# Reviewing a minibinder against a bacterial DinB-like protein

A binder at this site on a bacterial DinB-like domain-containing protein has to cover hydrophobic side chains without stranding the polar groups among them. The target's helices present a tryptophan and a leucine alongside histidines and aspartates, and the neighboring loop mixes amides and an arginine with a glycine and an isoleucine. All structures and binding effects described here came from computation, not experiment.

Target sequence: MDIKREFLRHAVARLAYRGGKAVQGAPPNFSDFRAGEKTRTPGEILAHIGDLLDWALWLAKGENRGQISKPLPWEQEVARFFSELEKLDSYLASDEPLGFPAEKLFQGPIADALTHVGQIGILRRLAEAPVRGENYFKADIVIGRVGPEQSQKRFEFD

Starting binder, 63 residues: NNGPATLEDYRAVLAAVEAEDDNREKALLLQEVIKRGEKPGSELSPEQMKELRDMATAYAFAN

Co-folded model of the target and the binder:
């Protein structure tokens, strides 16, 4: 496997790991939480992450077809988040050619998705439902493990 | 409305996008015409469709 392609698959696995922590176990009504008058809610941000991952898959297939979707209920957007990661990882794991340079797939949709995971993380803290801190350098992030189930061994702290 | 896109729709959406200040709204305007451009009988060329798609994507994720 191309080393750039392998690195992209690691980024996708990192999204599953860190994104999973950010979205799972959220309090009731977290999707509608609004930190300020003009800020996006977690539901809007998660829907945007789903749109970015869908865009990444289009780009991987050689088509620049990004689209905005209307946010679904929280649980459905969480399911979509993992579904999009699985589709993208499966494409990257295949022998299908990349339609755009790997670094552009990262520079655009994947890196943007990572920043938005961070935004959900801070909103968890503002909503008084923080995610536990973790030494992500040590985290058991495994290429191809892109679902909601992750390693039982965590390097967490408070 | 819901019919295939016409050249008038293409010209009108470009003007509407120019007048609109909000990137999300620009993307939504373009997405509507793109859907109609994909229907059989659309007057839009492949080149015009690519232009609209590139613009819609840029505005969708420019935030």
């Amino acid at each position: 496997m191309d080393i750039k392609r392998e690195f992209l698959r690691h980024a996708v696995a990192r999204l599953a790991y860190r994104g999973g922590k950010a979205v799972q176990g959220a309090p009731p009504n977290f999707s509608d939480f609004r930190a300020g008058e003009k800020t996006r809610t977690p539901g809007e941000i998660l829907a945007h992450i789903g749109d970015l991952l869908d865009w990444a898959l289009w780009l991987a297939k050689g088509e620049n077809r990004g689209q905005i979707s209307k946010p679904l209920p929280w649980e459905q957007e969480v399911a979509r988040f993992f579904s999009e990661l699985e589709k993208l990882d499966s494409y990257l794991a295949s022998d299908e050619p990349l339609g755009f340079p790997a670094e552009k797939l990262f520079q655009g949709p994947i890196a943007d998705a990572l920043t938005h995971v961070g935004q959900i993380g801070i909103l968890r803290r503002l909503a008084e439902a923080p995610v536990r801190g973790e030494n992500y350098f040590k985290a058991d992030i495994v290429i191809g493990r892109v679902g909601p189930e992750q390693s039982q061994k965590r390097f967490e702290f408070d | 409305n819901n019919g295939p896109a016409t050249l008038e729709d293409y010209r009108a959406v470009l003007a509407a996008v120019e007048a609109e200040d909000d990137n999300r709204e620009k993307a939504l305007l373009l997405q509507e015409v793109i859907k109609r451009g994909e229907k059989p009988g659309s007057e839009l060329s492949p080149e015009q469709m690519k232009e609209l798609r590139d613009m819609a994507t840029a505005y969708a994720f420019a935030n």

In the starting model, binder helix 3 set F61 against target H48, D51, L52, W55 and G66. On the same helix, R53, D54, T57 and A60 followed the target loop from N64 to I68. Binder helix 2 reached that loop through R24 and Q31. Every mutation below is in the binder, and each trial was built on the running best and compared with it.

## Trial 1: D54K+F61L

The verdict on D54K+F61L was reduced predicted binding. Binder D54 had hydrogen-bonded to target N64, and F61 had covered the patch around target W55. The variant could not be placed reliably, so its contacts were unknown. Leucine may have been too small to replace the ring, but the charge reversal at 54 could also have contributed.

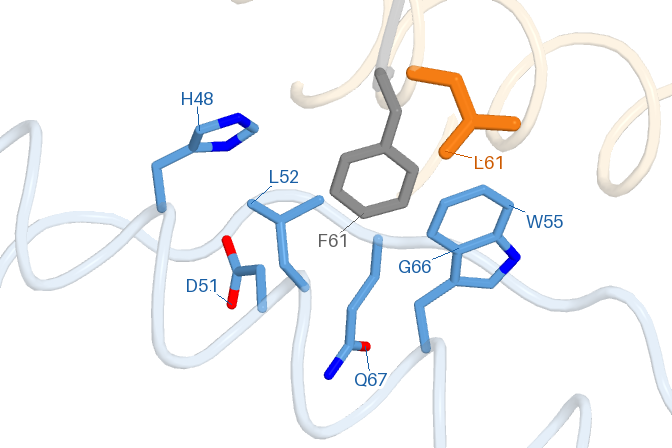
Binder F61L is shown near target H48, D51, L52 and W55, with the old side chain gray, the new one orange and target residues blue. Here and below, any dashes link polar atoms that lie close in one sampled model; a bond that most other predictions lack is treated as absent in the text.

## Trial 2: R24L+D54V+N63D

The outcome of R24L+D54V+N63D for target engagement was a large predicted improvement. At the binder's C-terminus, N63 had only grazed target R40, H48 and H116, whereas D63 formed a salt bridge with R40. Binder L24 lay against target I68, as the arginine had. V54 traded a hydrogen bond to target N64 for nonpolar contact.

Binder T57 gained a hydrogen bond to target N64 and contact with R65 while leaving G66, and binder Q31 left target Q67. The new charge pair was a plausible source of the gain, though it was not isolated. All three mutations entered the running best.

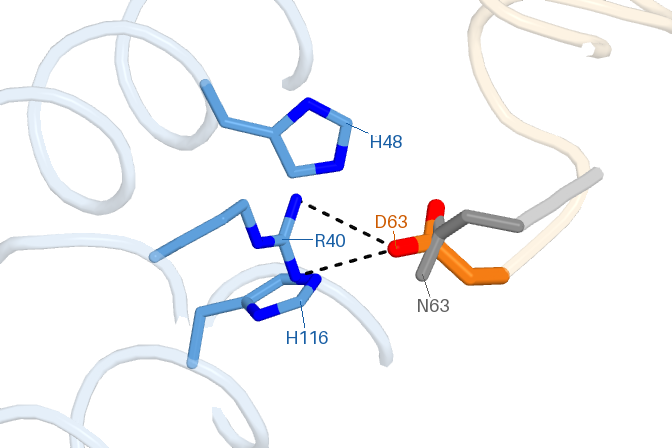
Binder N63D is shown with target R40, H48 and H116.

## Trial 3: G37A+R53H

With G37A+R53H, the binder's predicted hold on the target loosened sharply. Position 37, in helix 2, had no consistent target contact either way. Binder R53 had rested against target R65 despite their shared charge, and histidine kept that contact. Removing the apparent repulsion thus brought no net benefit, and the contacts left the loss unexplained.

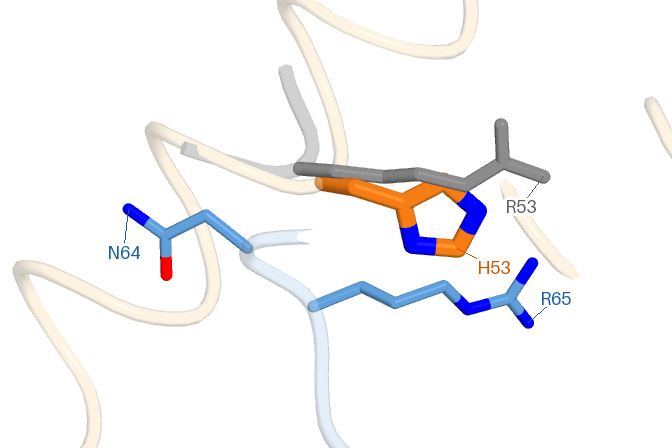
Binder R53H is shown with target N64 and R65.

## Trial 4: V54E+A60Y+D63Y

The verdict on V54E+A60Y+D63Y was much weaker predicted binding. No dependable binding mode emerged. Binder V54 had touched target N64, A60 had sat against target I68, and D63 had paired with target R40. Tyrosine could have crowded the space at 60, and at 63 it removed the charge needed for a salt bridge.

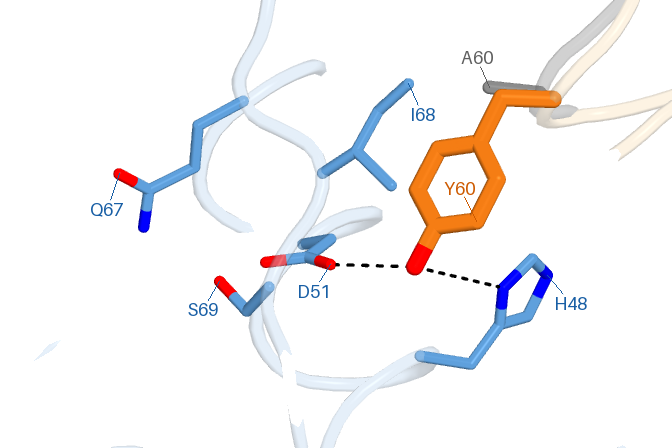
Binder A60Y is shown with target H48, D51, Q67, I68 and S69.

## Trial 5: A27D+F61L+D63N

The outcome of A27D+F61L+D63N was a large loss in predicted engagement. The variant's position on the target was uncertain. It put a charge where binder A27, in helix 2, had met the hydrophobic target I68. It also removed the ring beside target W55 and neutralized the partner of target R40. Any of these could have been costly.

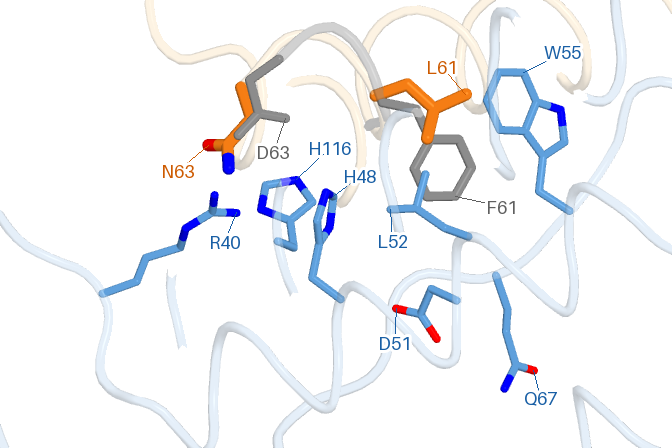
Binder F61L+D63N is shown near target R40, H48, W55 and H116, with the variant laid onto the earlier design's pose.

## Trial 6: E38Q+R53V

With E38Q+R53V, the modelled hold became far looser. Both positions had faced target R65: binder E38 formed a salt bridge to it from helix 2, and R53 lay against it from helix 3. The variant found no convincing placement. Glutamine cannot supply the charge and valine has little reach, so target R65 may have lost both partners.

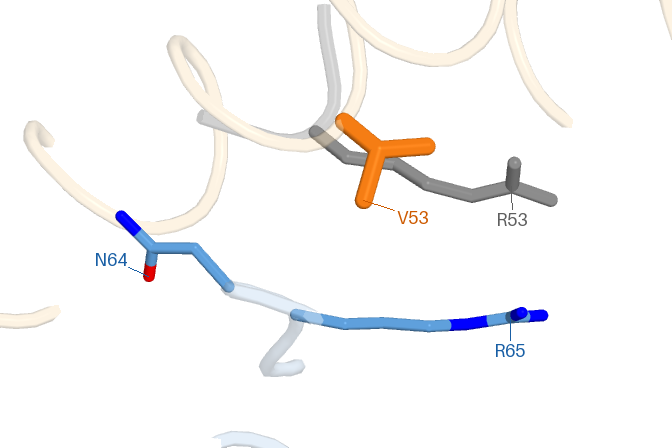
Binder R53V is shown with target N64 and R65.

## Trial 7: L28N+Q31L

The verdict on L28N+Q31L was greatly reduced predicted binding. Binder L28 had nestled against target I68, which the polar N28 hardly reached. Binder Q31 had both touched I68 and hydrogen-bonded to its backbone. L31 contacted target Q67 and I68, but its side chain could not make that bond. The pattern suggested that this loop needed a polar partner for its backbone as well as nonpolar cover.

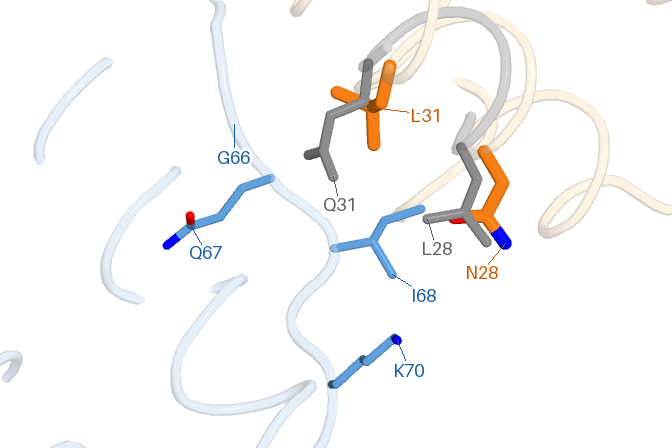
Binder L28N+Q31L is shown with target G66, Q67, I68 and K70.

## Trial 8: L24I+Q31R+D63G

The outcome of L24I+Q31R+D63G was a steep drop in predicted engagement. The modelled complex was too uncertain to interpret. Binder L24 and Q31 had both met target I68. Isoleucine preserved hydrophobic character, but arginine is longer than glutamine and its side chain cannot accept a hydrogen bond. Glycine at 63 also removed the side chain that had paired with target R40.

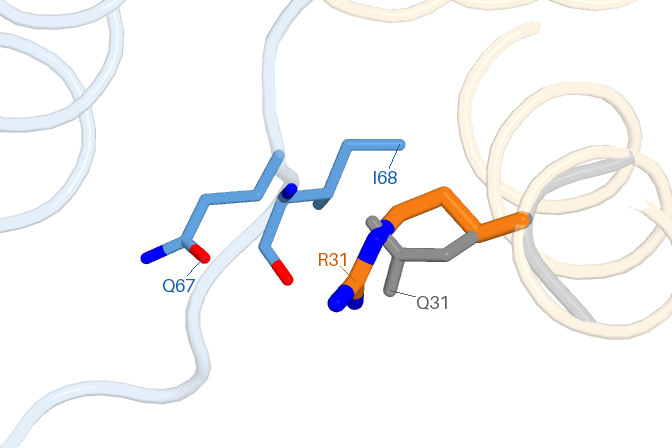
Binder Q31R is shown with target Q67 and I68, with the variant laid onto the earlier design's pose.

## Trial 9: A27I+R53K+A60V

With A27I+R53K+A60V, the expected hold slackened greatly. No trustworthy arrangement was found. Both binder alanines had touched target I68, and their branched replacements may have been too bulky or less comfortable in a helix. Lysine kept the positive charge beside target R65 but lacked arginine's flat guanidinium group.

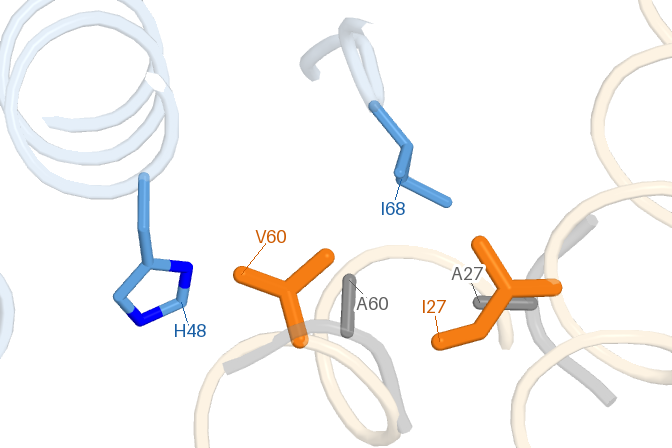
Binder A27I+A60V is shown with target H48 and I68, with the variant laid onto the earlier design's pose.

## Trial 10: R53K+A60I+F61T

The verdict on R53K+A60I+F61T was far poorer predicted binding. The variant lacked a well-defined position. These helix 3 residues had met target R65, I68 and the W55 patch, respectively. Threonine offers much less surface than phenylalanine, while isoleucine needs more room than alanine, so the helix may have fitted poorly at both spots.

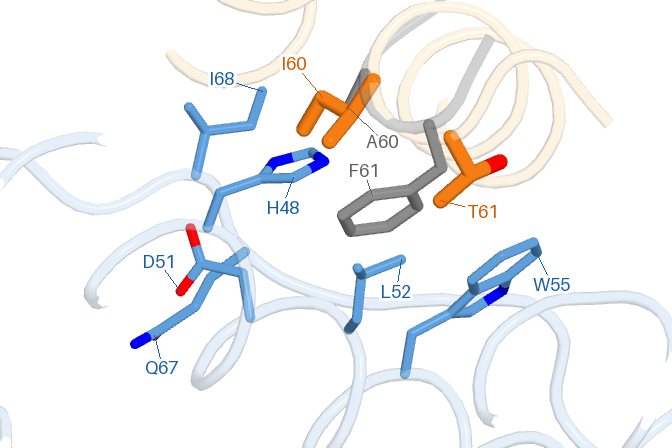
Binder A60I+F61T is shown near target H48, L52, W55 and I68, with the variant laid onto the earlier design's pose.

## Trial 11: A27V+R53N

The outcome of A27V+R53N was a large decline in predicted engagement. Its contacts could not be assigned with confidence. Valine added bulk where binder A27 had met target I68, and asparagine shortened the side chain facing target R65. Arginines can stack despite their charge, which might explain a preference for binder R53, but the accompanying mutation left that unproven.

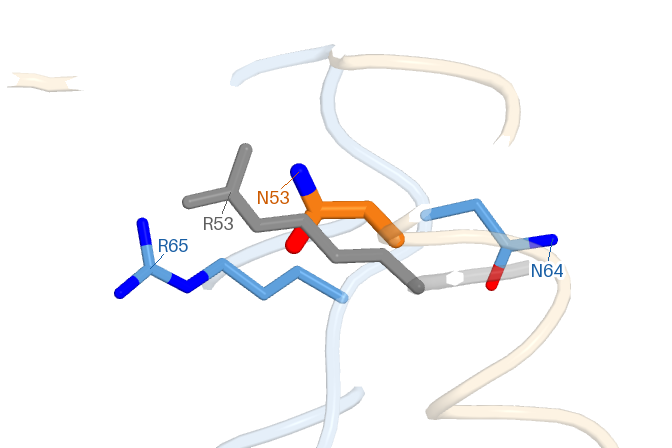
Binder R53N is shown with target N64 and R65.

## Trial 12: N23P+A56F

With N23P+A56F, the predicted hold tightened. Binder A56, in helix 3, had made no lasting target contact, whereas F56 spread across target G66, Q67 and I68. Binder A27 lost its contact with I68. A flat ring plausibly suited a stretch where glycine leaves the backbone accessible. P23 stayed clear of the target, as N23 had, but could have helped by stiffening the start of helix 2.

Both mutations were carried forward. In this new running best, binder D63 hydrogen-bonded to target H48 and H116 as well as pairing with R40.

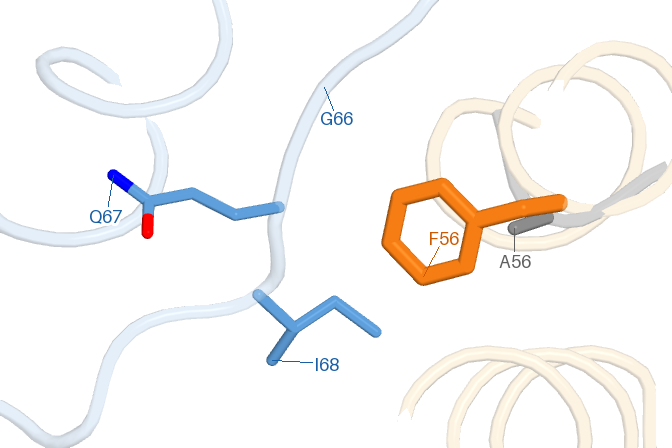
Binder A56F is shown with target G66, Q67 and I68.

## Trial 13: F56N+A60F+D63N

The verdict on F56N+A60F+D63N was severely reduced predicted binding. No credible placement was obtained. The binder gave up the ring covering target G66 to I68 and gained one at 60, where a methyl group had sufficed to reach I68. The two positions may not have been interchangeable, although losing the charge near target R40 and the histidines was another possible cause.

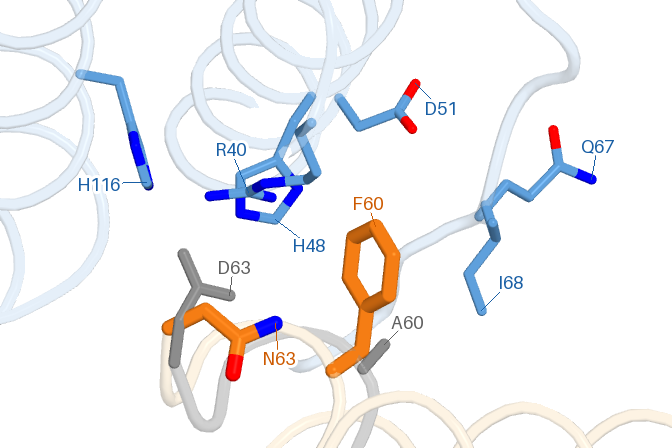
Binder A60F+D63N is shown near target R40, H48, I68 and H116.

## Trial 14: R53Q+A60I

The outcome of R53Q+A60I was a major loss of predicted engagement. Binder Q53 still lay against target R65, and I60 extended alanine's contact with target I68 to G66 and Q67. However, binder L28 and Q31 both lost I68, including the backbone hydrogen bond. The larger side chain had probably gained its contacts by displacing helix 2 from the loop, though R53Q could have shared the blame.

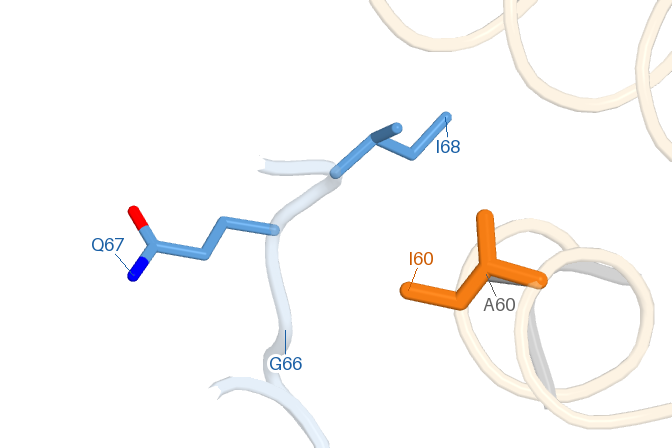
Binder A60I is shown with target G66, Q67 and I68.

## Trial 15: Q31H+F56Y

With Q31H+F56Y, the computed hold weakened greatly. Binder H31 had no persistent target contact, so glutamine's bond to the target I68 backbone was gone. Binder Y56 bonded to that backbone instead and still covered target G66 and Q67, but neither it nor binder L28 kept close packing with I68. Supplying the bond from helix 3 apparently did not make up for loosening helix 2.

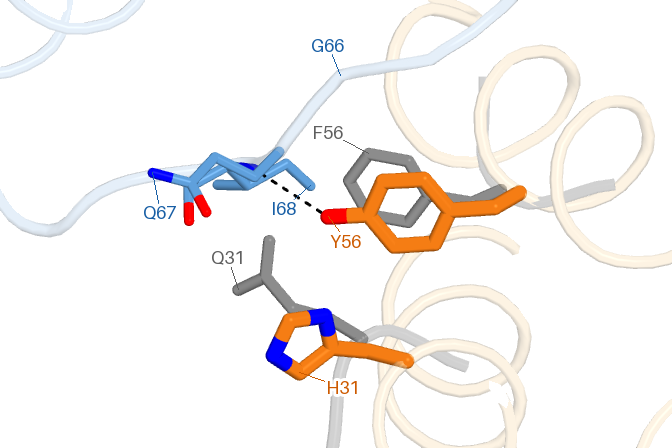
Binder Q31H+F56Y is shown with target G66, Q67 and I68.

## Trial 16: L29M+V54E

The verdict on L29M+V54E was essentially unchanged predicted binding. Position 29, in helix 2, stayed out of the interface. Binder V54 had by now only skimmed target N64, and glutamate made fuller contact without evident benefit. This tolerance pointed toward the tyrosines as the trouble in trial 4, although the background differed. Neither mutation was kept.

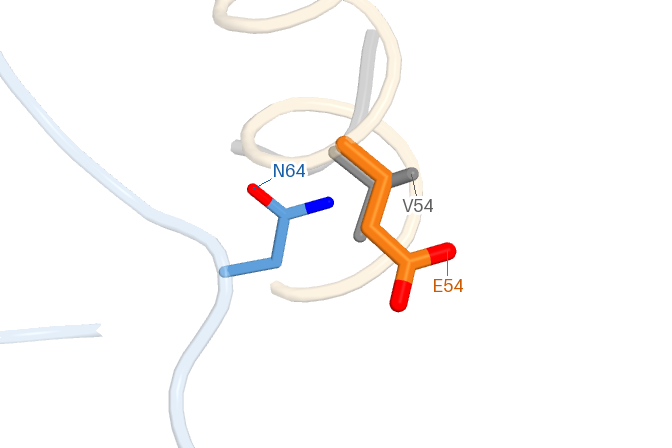
Binder V54E is shown with target N64.

## Trial 17: L28K+F56L

The outcome of L28K+F56L was no appreciable change in predicted engagement. Binder K28 only brushed target I68, and L56 only brushed target G66 and Q67, where their predecessors had fitted closely. Meanwhile binder L24 and A27 closed in on I68. That compensation suggested that the isoleucine could be covered in more than one way. The running best stayed as it was.

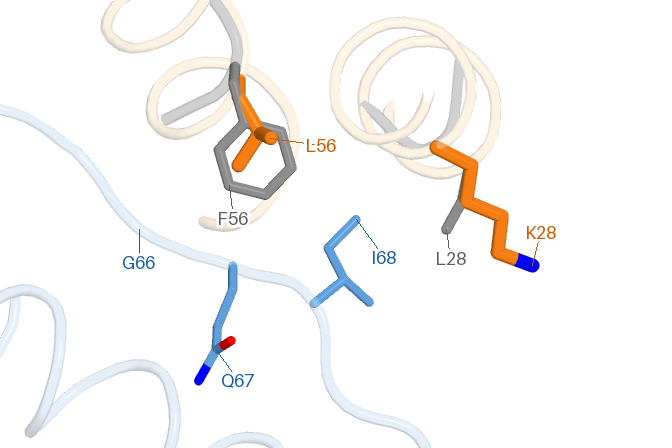
Binder L28K+F56L is shown with target G66, Q67 and I68.

## Trial 18: L24R+D63E

With L24R+D63E, the predicted hold grew firmer. Position 24 returned to its starting arginine and, like the leucine, scarcely met target I68. Binder E63 kept the hydrogen bonds to target H48 and H116 and settled against D112 and H116. It also gave up the salt bridge to target R40 and came near the negative charge of D112.

Glutamate's extra reach may have improved the fit at the histidines enough to outweigh those costs, though L24R could have contributed. Both mutations joined the running best.

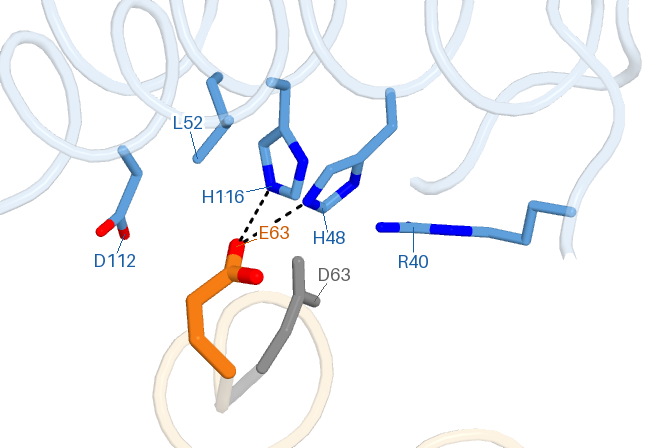
Binder D63E is shown with target R40, H48, L52, D112 and H116.

## Trial 19: Q31L+E63N

The verdict on Q31L+E63N was much weaker predicted binding. Binder L31 lost the hydrogen bond to the target I68 backbone and made only glancing contact with G66 and I68. Binder N63 removed the like-charge pairing and hydrogen-bonded to target H48, D112 and H116, yet did not rescue the variant. As in trial 7, the lost backbone bond was a likely cause, but the acid at 63 may also have mattered.

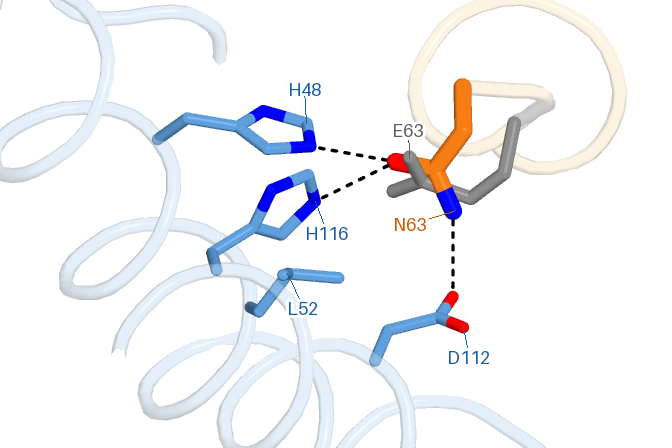
Binder E63N is shown with target H48, L52, D112 and H116.

## The overall best design

The design from trial 18 was the best overall, with a confidently modelled interface and far better predicted binding than the start. Its net mutations were N23P+D54V+A56F+N63E.

Final binder: NNGPATLEDYRAVLAAVEAEDDPREKALLLQEVIKRGEKPGSELSPEQMKELRVMFTAYAFAE

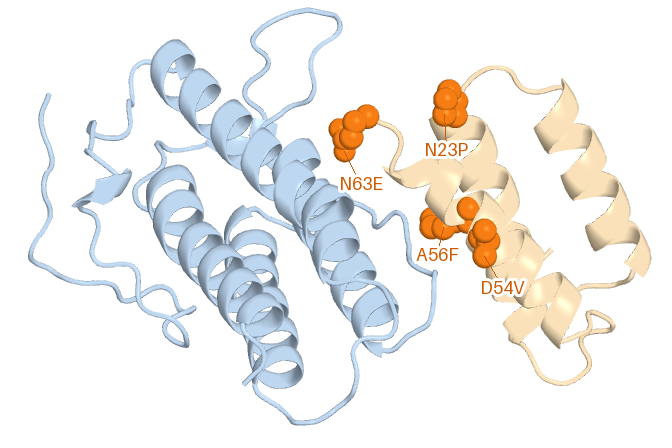
The whole final complex is shown with the target pale blue, the binder pale orange and the side chains that differ from the start as orange spheres.

## What this target wants from a binder

On the target's helices, the predictions favored binder F61 against H48, D51, L52 and W55, and an acid at binder position 63 near target H48 and H116. The best design had glutamate there, despite the nearby target D112.

Along the target loop, they favored binder Q31 bonded to the I68 backbone and a small A60 beside I68. Binder L28 and F56 supplied nonpolar cover, although K28 with L56 did about as well. Binder E38 and R53 attended target R65, while T57, never mutated, touched target W55 and hydrogen-bonded to N64. Binder positions 24, 29 and 54 appeared more permissive.

The predictions argued against enlarging binder A27 or A60, shrinking F61, replacing Q31 or R53, and neutralizing position 38 or 63. Since every trial combined mutations, these preferences remained inferences. Across the trials, the predictions favored added contact that left the Q31 backbone bond in place, and removing a like-charge pair was no assurance of a gain.